The binder covered a stretch of β-sheet and the adjoining loops on the PH domain of human pleckstrin homology domain-containing family J member 1, a surface mixing aromatic and aliphatic side chains with charged ones. It was an antibody Fv, with residues numbered here sequentially along each chain. All structures and changes in binding were computed, and none was confirmed by measurement.

Target: PAEMAAELGMRGPKKGSVLKRRLVKLVVNFLFYFRTDEAEPVGALLLERCRVVREEPGTFSISFIEDPERKYHFECSSEEQCQEWMEALRRASY

Starting Fv: VH: EVQLVQSGAEVKKPGASVKVSCKASGYNFTSYAIHWVRQAPGQGLEWIGGIIPLVGTKFYRRKFQGRVTMTADTSTSTVYMELSSLRSEDTAVYYCARPPDGYPSANAYWGQGTLVTVSS VL: DVQVTQSPSSLSASVGDRVTITCRSSQSLSDDAIDSSLSWYLHKPGKAPQLLIYEDTNRASGVPDRFSGSGSGTDFTLTISSLQPEDFATYYCQQDIDGISTFGQGTKVEIK

Backbone model:
């Protein structure tokens, strides 16, 4: 059971990564991501020792303190959604 | 002090199933995935799949889809890997492993291995 | 499925030699993947594998600095700057693409 779920734009840390639509689910301190047509996650992030930062209006990132180059970008559908996600992710990382 | 302790060796006939356990200690069991890797005699390492105990989310290599089931028991901090319809080529040492701190993958802490022998 | 190929399959070396092992995947990050990473392991008979490098270049805890990882995309290298007696073993790379992992076939490093 997810604490929060939404379709967001998501992009990984490696060069050449492009924004992709993913169903993203927050469960305690895991952030799972799914292809939109699949029931099983294709990956997950462990929200431990991470920093959640606003990048652009409606866009935030998650980076990791001991590996700052490991940075994932997310695009929300509104500024309000972005704020809701950032608050939830910061709380989950504690 | 992270420790993964596996169940003992098994001998099985073709067509049977085997269930290997992996008991974790020394960390918050639900905060990390457990992966299963095997090595058949004379062969390299082969990743089978992984499970995230918090919600029971599983990732299986396609080759094993339909034959492998991974489960977790949070009350005993134990993960199980069950492989069904065994064949002689499933003879291998099976390892459980946990990722490095803060990561969902890679294998930093390893169990001692469980030899599963499939023979007629 | 991504195929991961190591080279060489085996090599002979002396203590003190610089050793390089390469790992090549059949494809780089695809349009459907968010993330990928490459790990390196040391494996000796009768023992569990030991993680050396994860996330392409991060040295695992307790691993000596003579081990280093480099590369990106489809080509990765493990370097042992000065081979020690305890380094004779089989080495594996492992590519993770999102939640799915694939090991290379291994490279056996033997004493010359």
């Amino acid at each position: 059971p997810a604490e929060m779920a939404a379709e967001l734009g998501m992009r990984g840390p490696k060069k050449g990564s492009v924004l992709k639509r993913r169903l993203v689910k927050l469960v305690v301190n895991f952030l799972f991501y799914f292809r939109t047509d699949e029931a099983e996650p294709v990956g997950a992030l462990l929200l431990e020792r991470c920093r959640v930062v606003r990048e652009e209006p409606g866009t935030f990132s998650i980076s990791f303190i001991e590996d700052p180059e490991r940075k994932y970008h997310f695009e929300c559908s509104s500024e309000e959604q972005c704020q809701e996600w950032m608050e939830a992710l910061r709380r989950a990382s504690y | 002090e992270v420790q993964l302790v596996q169940s003992g060796a098994e001998v099985k006939k073709p067509g049977a199933s085997v269930k290997v356990s992996c008991k974790a200690s020394g960390y918050n069991f639900t905060s990390y995935a457990i992966h299963w890797v095997r090595q058949a005699p004379g062969q390299g390492l082969e990743w089978i799949g992984g499970i995230i105990p918090l919600v029971g989310t599983k990732f299986y290599r396609r080759k094993f889809q339909g034959r492998v089931t991974m489960t977790a028991d949070t009350s005993t901090s134990t993960v199980y890997m069950e492989l069904s319809s065994l064949r002689s080529e499933d003879t291998a040492v099976y390892y459980c492993a946990r990722p490095p701190d803060g990561y969902p993958s890679a294998n930093a802490y390893w169990g001692q291995g469980t030899l599963v022998t499939v023979s007629s | 499925d991504v195929q991961v190929t190591q080279s060489p399959s085996s090599l002979s070396a002396s203590v003190g030699d610089r050793v390089t092992i390469t790992c090549r995947s059949s494809q780089s990050l695809s349009d459907d993947a968010i993330d990928s990473s490459l790990s390196w392991y040391l494996h000796k008979p009768g023992k569990a594998p030991q993680l050396l490098i994860y996330e392409d270049t991060n040295r695992a805890s307790g691993v000596p600095d003579r081990f280093s990882g480099s590369g990106s995309g489809t080509d990765f290298t493990l370097t042992i700057s000065s081979l020690q007696p305890e380094d004779f073993a089989t080495y594996y790379c492992q590519q993770d693409i999102d939640g799915i992992s694939t090991f290379g076939q291994g490279t056996k490093v033997e004493i010359k």

## Round 1: light Gly99

The first substitution put valine in place of light Gly99 in CDR-L3, whose backbone hydrogen-bonded to that of target Val42. The predicted binding call was a large gain, and the variant became the current lead.

Valine kept the bond and added packing against target Val42 and Gly43. That probably outweighed the contacts lost by heavy Phe59 with the same residues and by heavy Leu54 with target Val27.

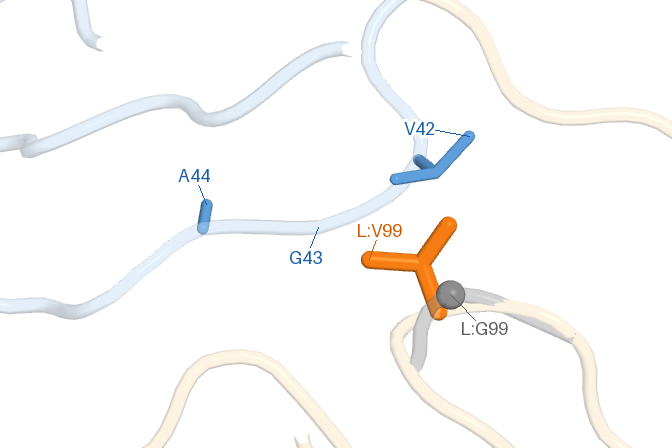
Valine (orange) in place of light Gly99 (gray), with target Val42, Gly43 and Ala44 in blue. The close-ups each come from a single predicted structure, whose polar contacts are dashed; some don't hold up in repeat predictions, and the text doesn't count them.

## Round 2: heavy Pro104

Leucine went in place of heavy Pro104 in CDR-H3, which only grazed target Ala44 and Arg70. Predicted affinity rose, and the substitution was carried forward.

Leucine settled against target Phe30, Ala44, Leu45 and Leu46, apparently covering a hydrophobic patch that proline's compact ring could not.

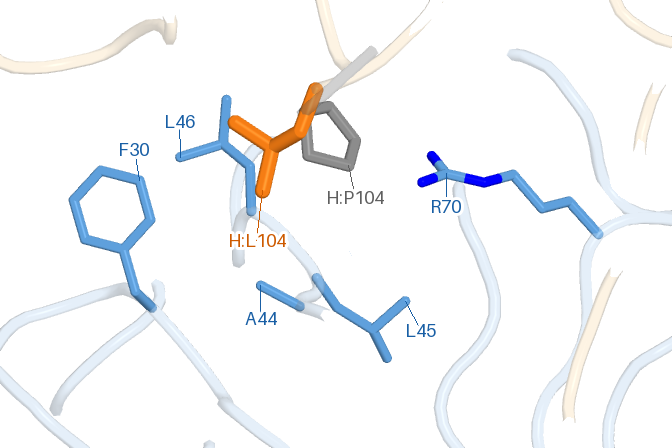
Leucine in place of heavy Pro104, with target Phe30, Ala44, Leu45, Leu46 and Arg70.

## Round 3: CDR-H1 and CDR-L1

This round put tyrosine in place of heavy Ser31, isoleucine in place of heavy Tyr32, and tryptophan in place of both light Ser30 and light Ala33. Tyr32 had rested on target Leu46 and hydrogen-bonded to Glu48, while the others only brushed the surface. Against the current lead, the modelled hold was far looser, and the variant was dropped.

No reliable binding pose emerged. Added bulk or the loss of Tyr32 could have been responsible, but neither was isolated.

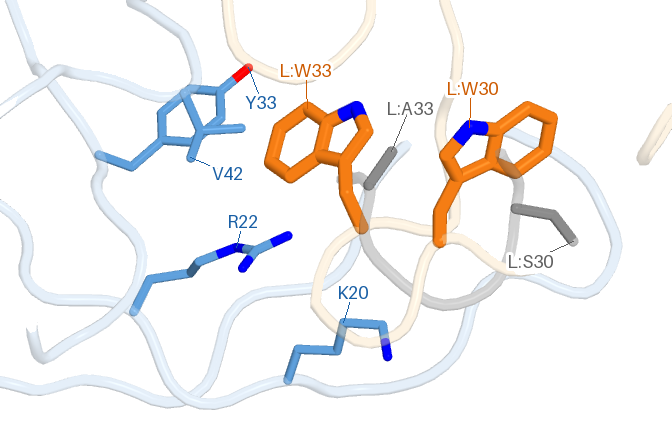
Tryptophans in place of light Ser30 and Ala33, with target Lys20, Arg22, Tyr33 and Val42.

## Round 4: heavy Leu54

Alanine went in place of heavy Leu54 in CDR-H2, which lay against target Val28 and Phe30. On its own, this appeared neutral for predicted binding, so the lead stood.

Alanine still reached Phe30, suggesting that the lost Val28 contact was worth little.

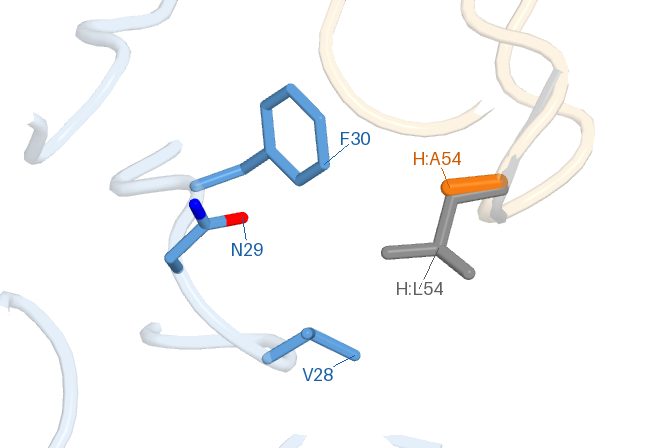
Alanine in place of heavy Leu54, with target Val28, Asn29 and Phe30.

## Round 5: light Asp35

Serine went in place of light Asp35 in CDR-L1, which touched target Pro13 and Tyr72, hydrogen-bonded to Tyr72 and formed a salt bridge with Lys14. The predicted outcome was a large loss of affinity, and aspartate stayed.

Serine retained only the packing on Tyr72, probably because it was short and uncharged. Elsewhere, heavy Tyr32 lost its bond to target Glu48, and light Val99 its packing against target Val42.

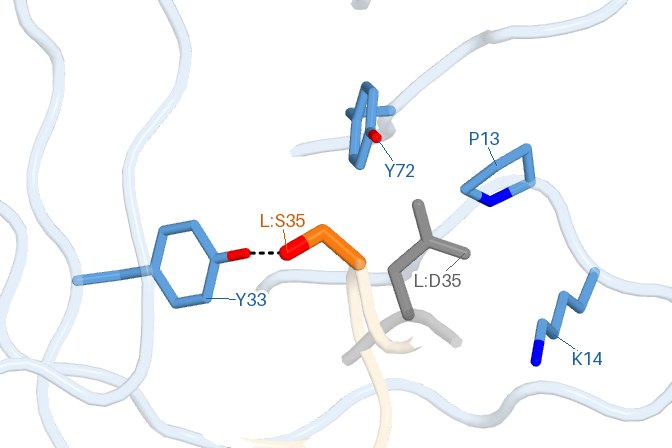
Serine in place of light Asp35, with target Pro13, Lys14, Tyr33 and Tyr72.

## Round 6: heavy Ser31

Valine went in place of heavy Ser31 in CDR-H1, which skimmed target Phe30, Leu46 and Glu48. The computed binding call was no change, and the substitution was not kept.

Valine also made only glancing contacts, now including target Asn29, so it likely buried little surface. Heavy Val55 lost touch with target Val27.

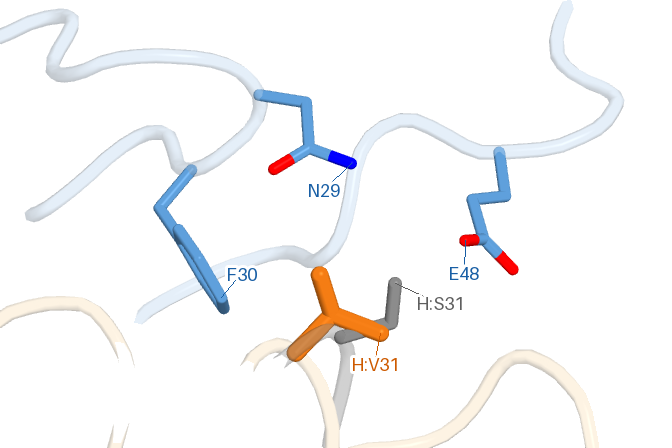
Valine in place of heavy Ser31, with target Asn29, Phe30 and Glu48.

## Round 7: heavy Ser31 again

Next came aspartate in place of the same loosely engaged heavy Ser31. Predicted affinity was about level with the current lead, which stood.

The carboxylate sat near the like charge of target Glu48, and light Asp32 stopped packing against target Arg35. Position 31 was perhaps exposed enough for water to soften the repulsion.

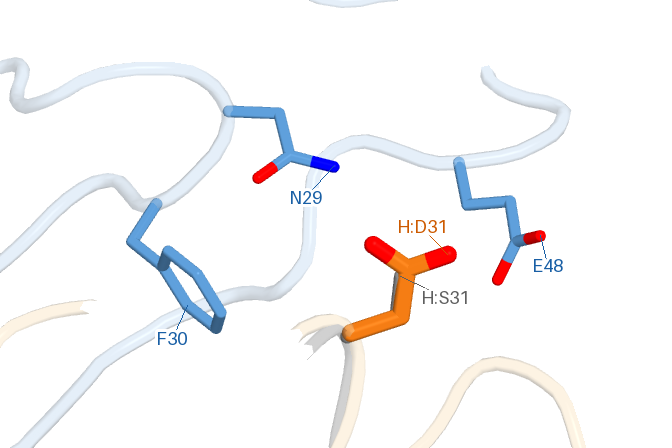
Aspartate in place of heavy Ser31, with target Asn29, Phe30 and Glu48.

## Round 8: heavy Leu104

Tyrosine went in place of heavy Leu104, which covered target Phe30, Ala44, Leu45 and Leu46. The modelled hold was looser than the current lead's, so leucine remained.

Only the Ala44 contact survived. A rigid, hydroxyl-tipped ring seemingly fitted this patch less well than a branched aliphatic chain.

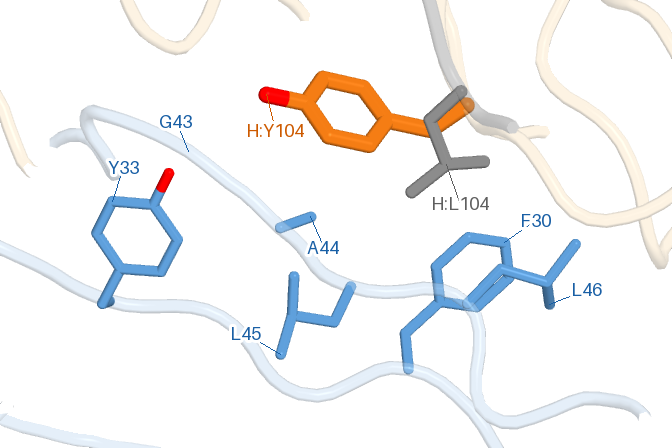
Tyrosine in place of heavy Leu104, with target Phe30, Ala44, Leu45 and Leu46.

## Round 9: light Asp35 again

Tryptophan went in place of light Asp35, the partner of target Pro13, Lys14 and Tyr72. Taken alone, it was predicted to disfavor binding and was set aside.

Tryptophan preserved the packing and a hydrogen bond to Tyr72 but lacked the salt bridge, and light Asp31 lost a backbone hydrogen bond to target Lys20. With serine also losing ground, the charge probably mattered, and the retained contacts may explain why tryptophan cost less.

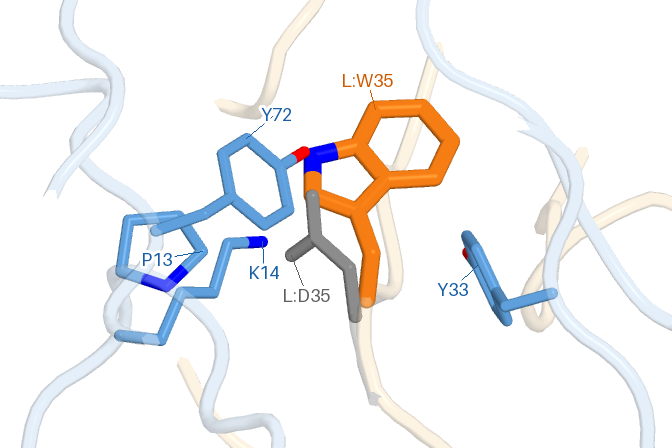
Tryptophan in place of light Asp35, with target Pro13, Lys14, Tyr33 and Tyr72.

## Round 10: light Ser36

Alanine went in place of light Ser36 in CDR-L1, which made a backbone hydrogen bond to target Lys14. The prediction was essentially unchanged affinity, and serine stayed.

The bond persisted, as expected for an interaction that did not need the hydroxyl.

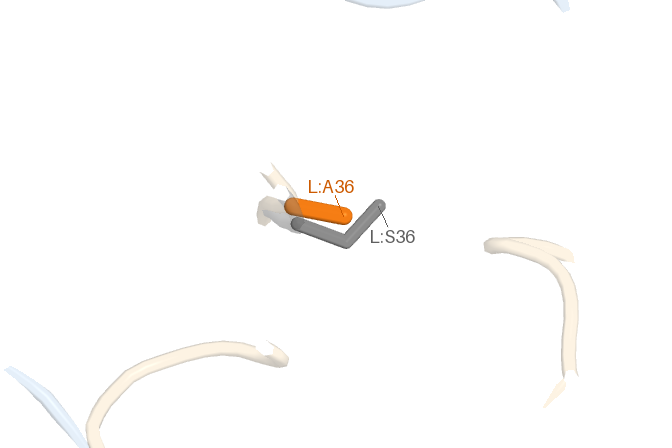
Alanine in place of light Ser36, with no target residue near enough to draw.

## Round 11: light Ile34

Valine went in place of light Ile34 in CDR-L1, which nestled among target Met10, Lys20, Arg22, Tyr33 and Tyr72. The computed binding call was a large loss, and isoleucine was retained.

Valine reached only Met10 and Tyr33. So steep a cost for one methylene suggested a closely fitted pocket, probably lined in part by the aliphatic stems of Lys20 and Arg22.

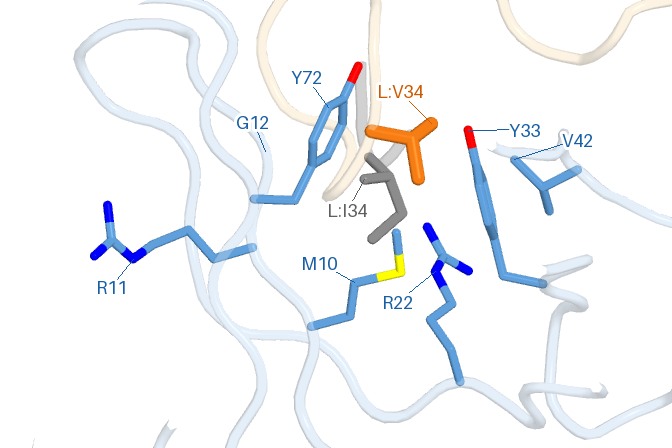
Valine in place of light Ile34, with target Met10, Arg22, Tyr33 and Tyr72.

## Round 12: heavy Gly102

Glutamine went in place of heavy Gly102 in CDR-H3, whose backbone hydrogen-bonded to target Arg70. Predicted affinity came out near parity, leaving the lead unchanged.

Glutamine kept that bond and leaned on target Arg49, while light Asp31 lost its backbone bond to target Lys20. These changes may have been minor or may have cancelled.

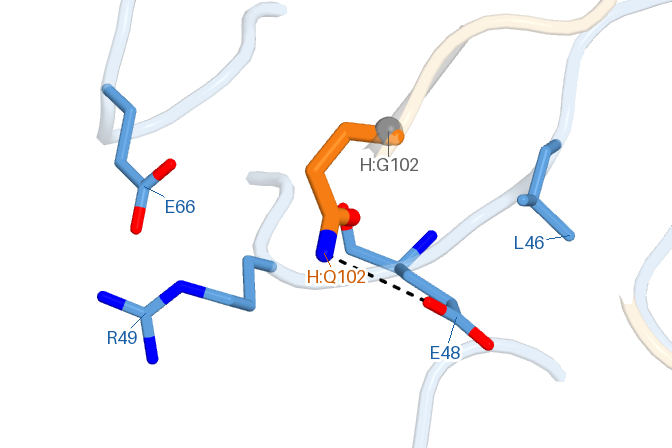
Glutamine in place of heavy Gly102, with target Leu46, Glu48, Arg49 and Glu66.

## Round 13: CDR-H1, CDR-H3 and CDR-L3

This round put glycine in place of heavy Ala33, leucine in place of heavy Asn107, serine in place of light Val99 and tyrosine in place of light Ile100. Only Val99 had made steady contact, through packing and a backbone bond with target Val42. The modelled hold was firmer, and the whole set entered the current lead.

Ser99 kept the backbone bond and added a hydrogen bond to the backbone of target Ala44, while Tyr100 took over packing against Val42. Heavy Gly102 gained a backbone bond to target Glu48. Neither new heavy residue steadily touched the target, so the light pair was the likelier cause, though no variant separated them.

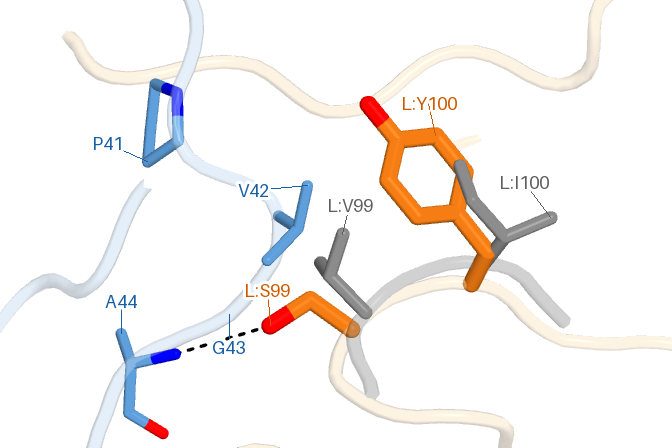
Serine and tyrosine in place of light Val99 and Ile100, with target Pro41, Val42, Gly43 and Ala44.

## Round 14: CDR-H3 and CDR-L1

Aspartate went in place of heavy Gly102, lysine in place of heavy Leu104, proline in place of light Ile34 and arginine in place of light Asp35. On the target, these had respectively engaged Glu48 and Arg70, the Leu45 patch, the Met10 pocket, and Pro13, Lys14 and Tyr72. Together, the substitutions were predicted to disfavor binding strongly and were discarded.

The variant could not be placed with confidence. Charge on a hydrophobic patch, arginine facing Lys14 and a proline-distorted loop were all plausible causes.

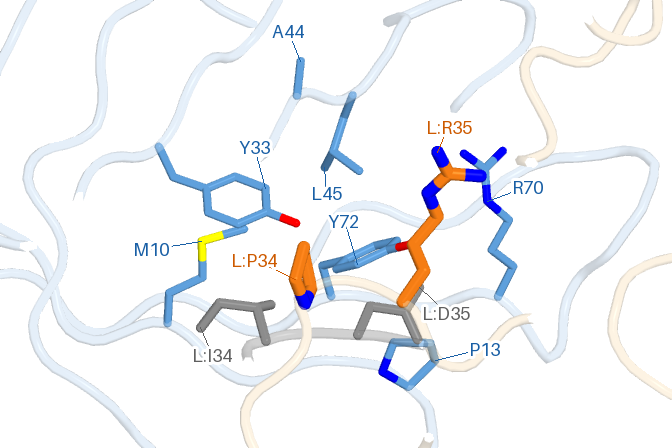
Proline and arginine in place of light Ile34 and Asp35, laid onto the earlier pose, with target Met10, Pro13, Tyr33 and Tyr72.

## Round 15: CDR-H2, CDR-H3 and CDR-L1

Leucine went in place of heavy Ile52, phenylalanine in place of heavy Tyr103, and glutamate in place of both heavy Ala108 and light Asp31. Ile52 had touched target Phe30 and Phe32, and Tyr103 had hydrogen-bonded to target Asp67 while lying against Arg70. Asp31 grazed target Lys20, and Ala108 had no steady contact. The predicted outcome was a loss of affinity, so the lead stood.

Leu52 kept its contacts and the glutamates added none, but Phe103 disengaged. Heavy Tyr32 also lost its contacts, and heavy Val55 traded target Val27 for Phe30. New links from heavy Ser31 to target Glu48 and heavy Asp101 to target Arg49 apparently did not compensate. The missing tyrosine hydroxyl was a reasonable but untested suspect.

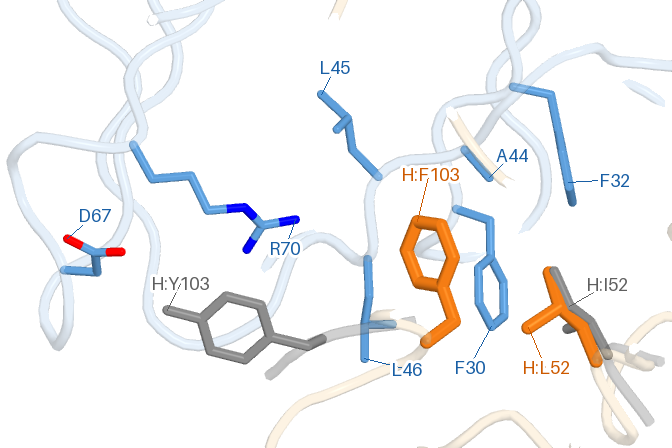
Leucine and phenylalanine in place of heavy Ile52 and Tyr103, with target Phe30, Phe32, Asp67 and Arg70.

## What the predictions favored

The best design came from round 13 and was predicted to bind far better than the start. It carried heavy Gly33, Leu104 and Leu107 with light Ser99 and Tyr100.

Final Fv: VH: EVQLVQSGAEVKKPGASVKVSCKASGYNFTSYGIHWVRQAPGQGLEWIGGIIPLVGTKFYRRKFQGRVTMTADTSTSTVYMELSSLRSEDTAVYYCARPPDGYLSALAYWGQGTLVTVSS VL: DVQVTQSPSSLSASVGDRVTITCRSSQSLSDDAIDSSLSWYLHKPGKAPQLLIYEDTNRASGVPDRFSGSGSGTDFTLTISSLQPEDFATYYCQQDIDSYSTFGQGTKVEIK

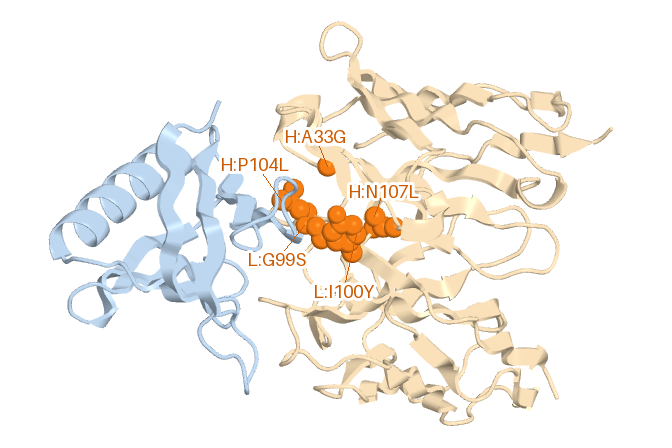
The final complex, with the target pale blue, the binder pale orange and side chains that differ from the start as orange spheres.

The clearest preferences were isoleucine at light 34 for the pocket around target Met10, aspartate at light 35 facing target Lys14 and Tyr72, and leucine at heavy 104 on the hydrophobic patch. CDR-L3 did best when side chains supplemented its backbone bond to target Val42, either valine at light 99 or, within a combined change, serine there with tyrosine at 100. Keeping heavy Tyr32 and Tyr103 looked prudent, though only combined substitutions tested them.

Heavy 31, 54 and 102 and light 36 tolerated the single substitutions tried without benefiting. The predictions argued against shortening light Ile34, removing the charge at light 35 or putting tyrosine at heavy 104, and, less specifically, against crowding several bulky or charged substitutions into the contact loops.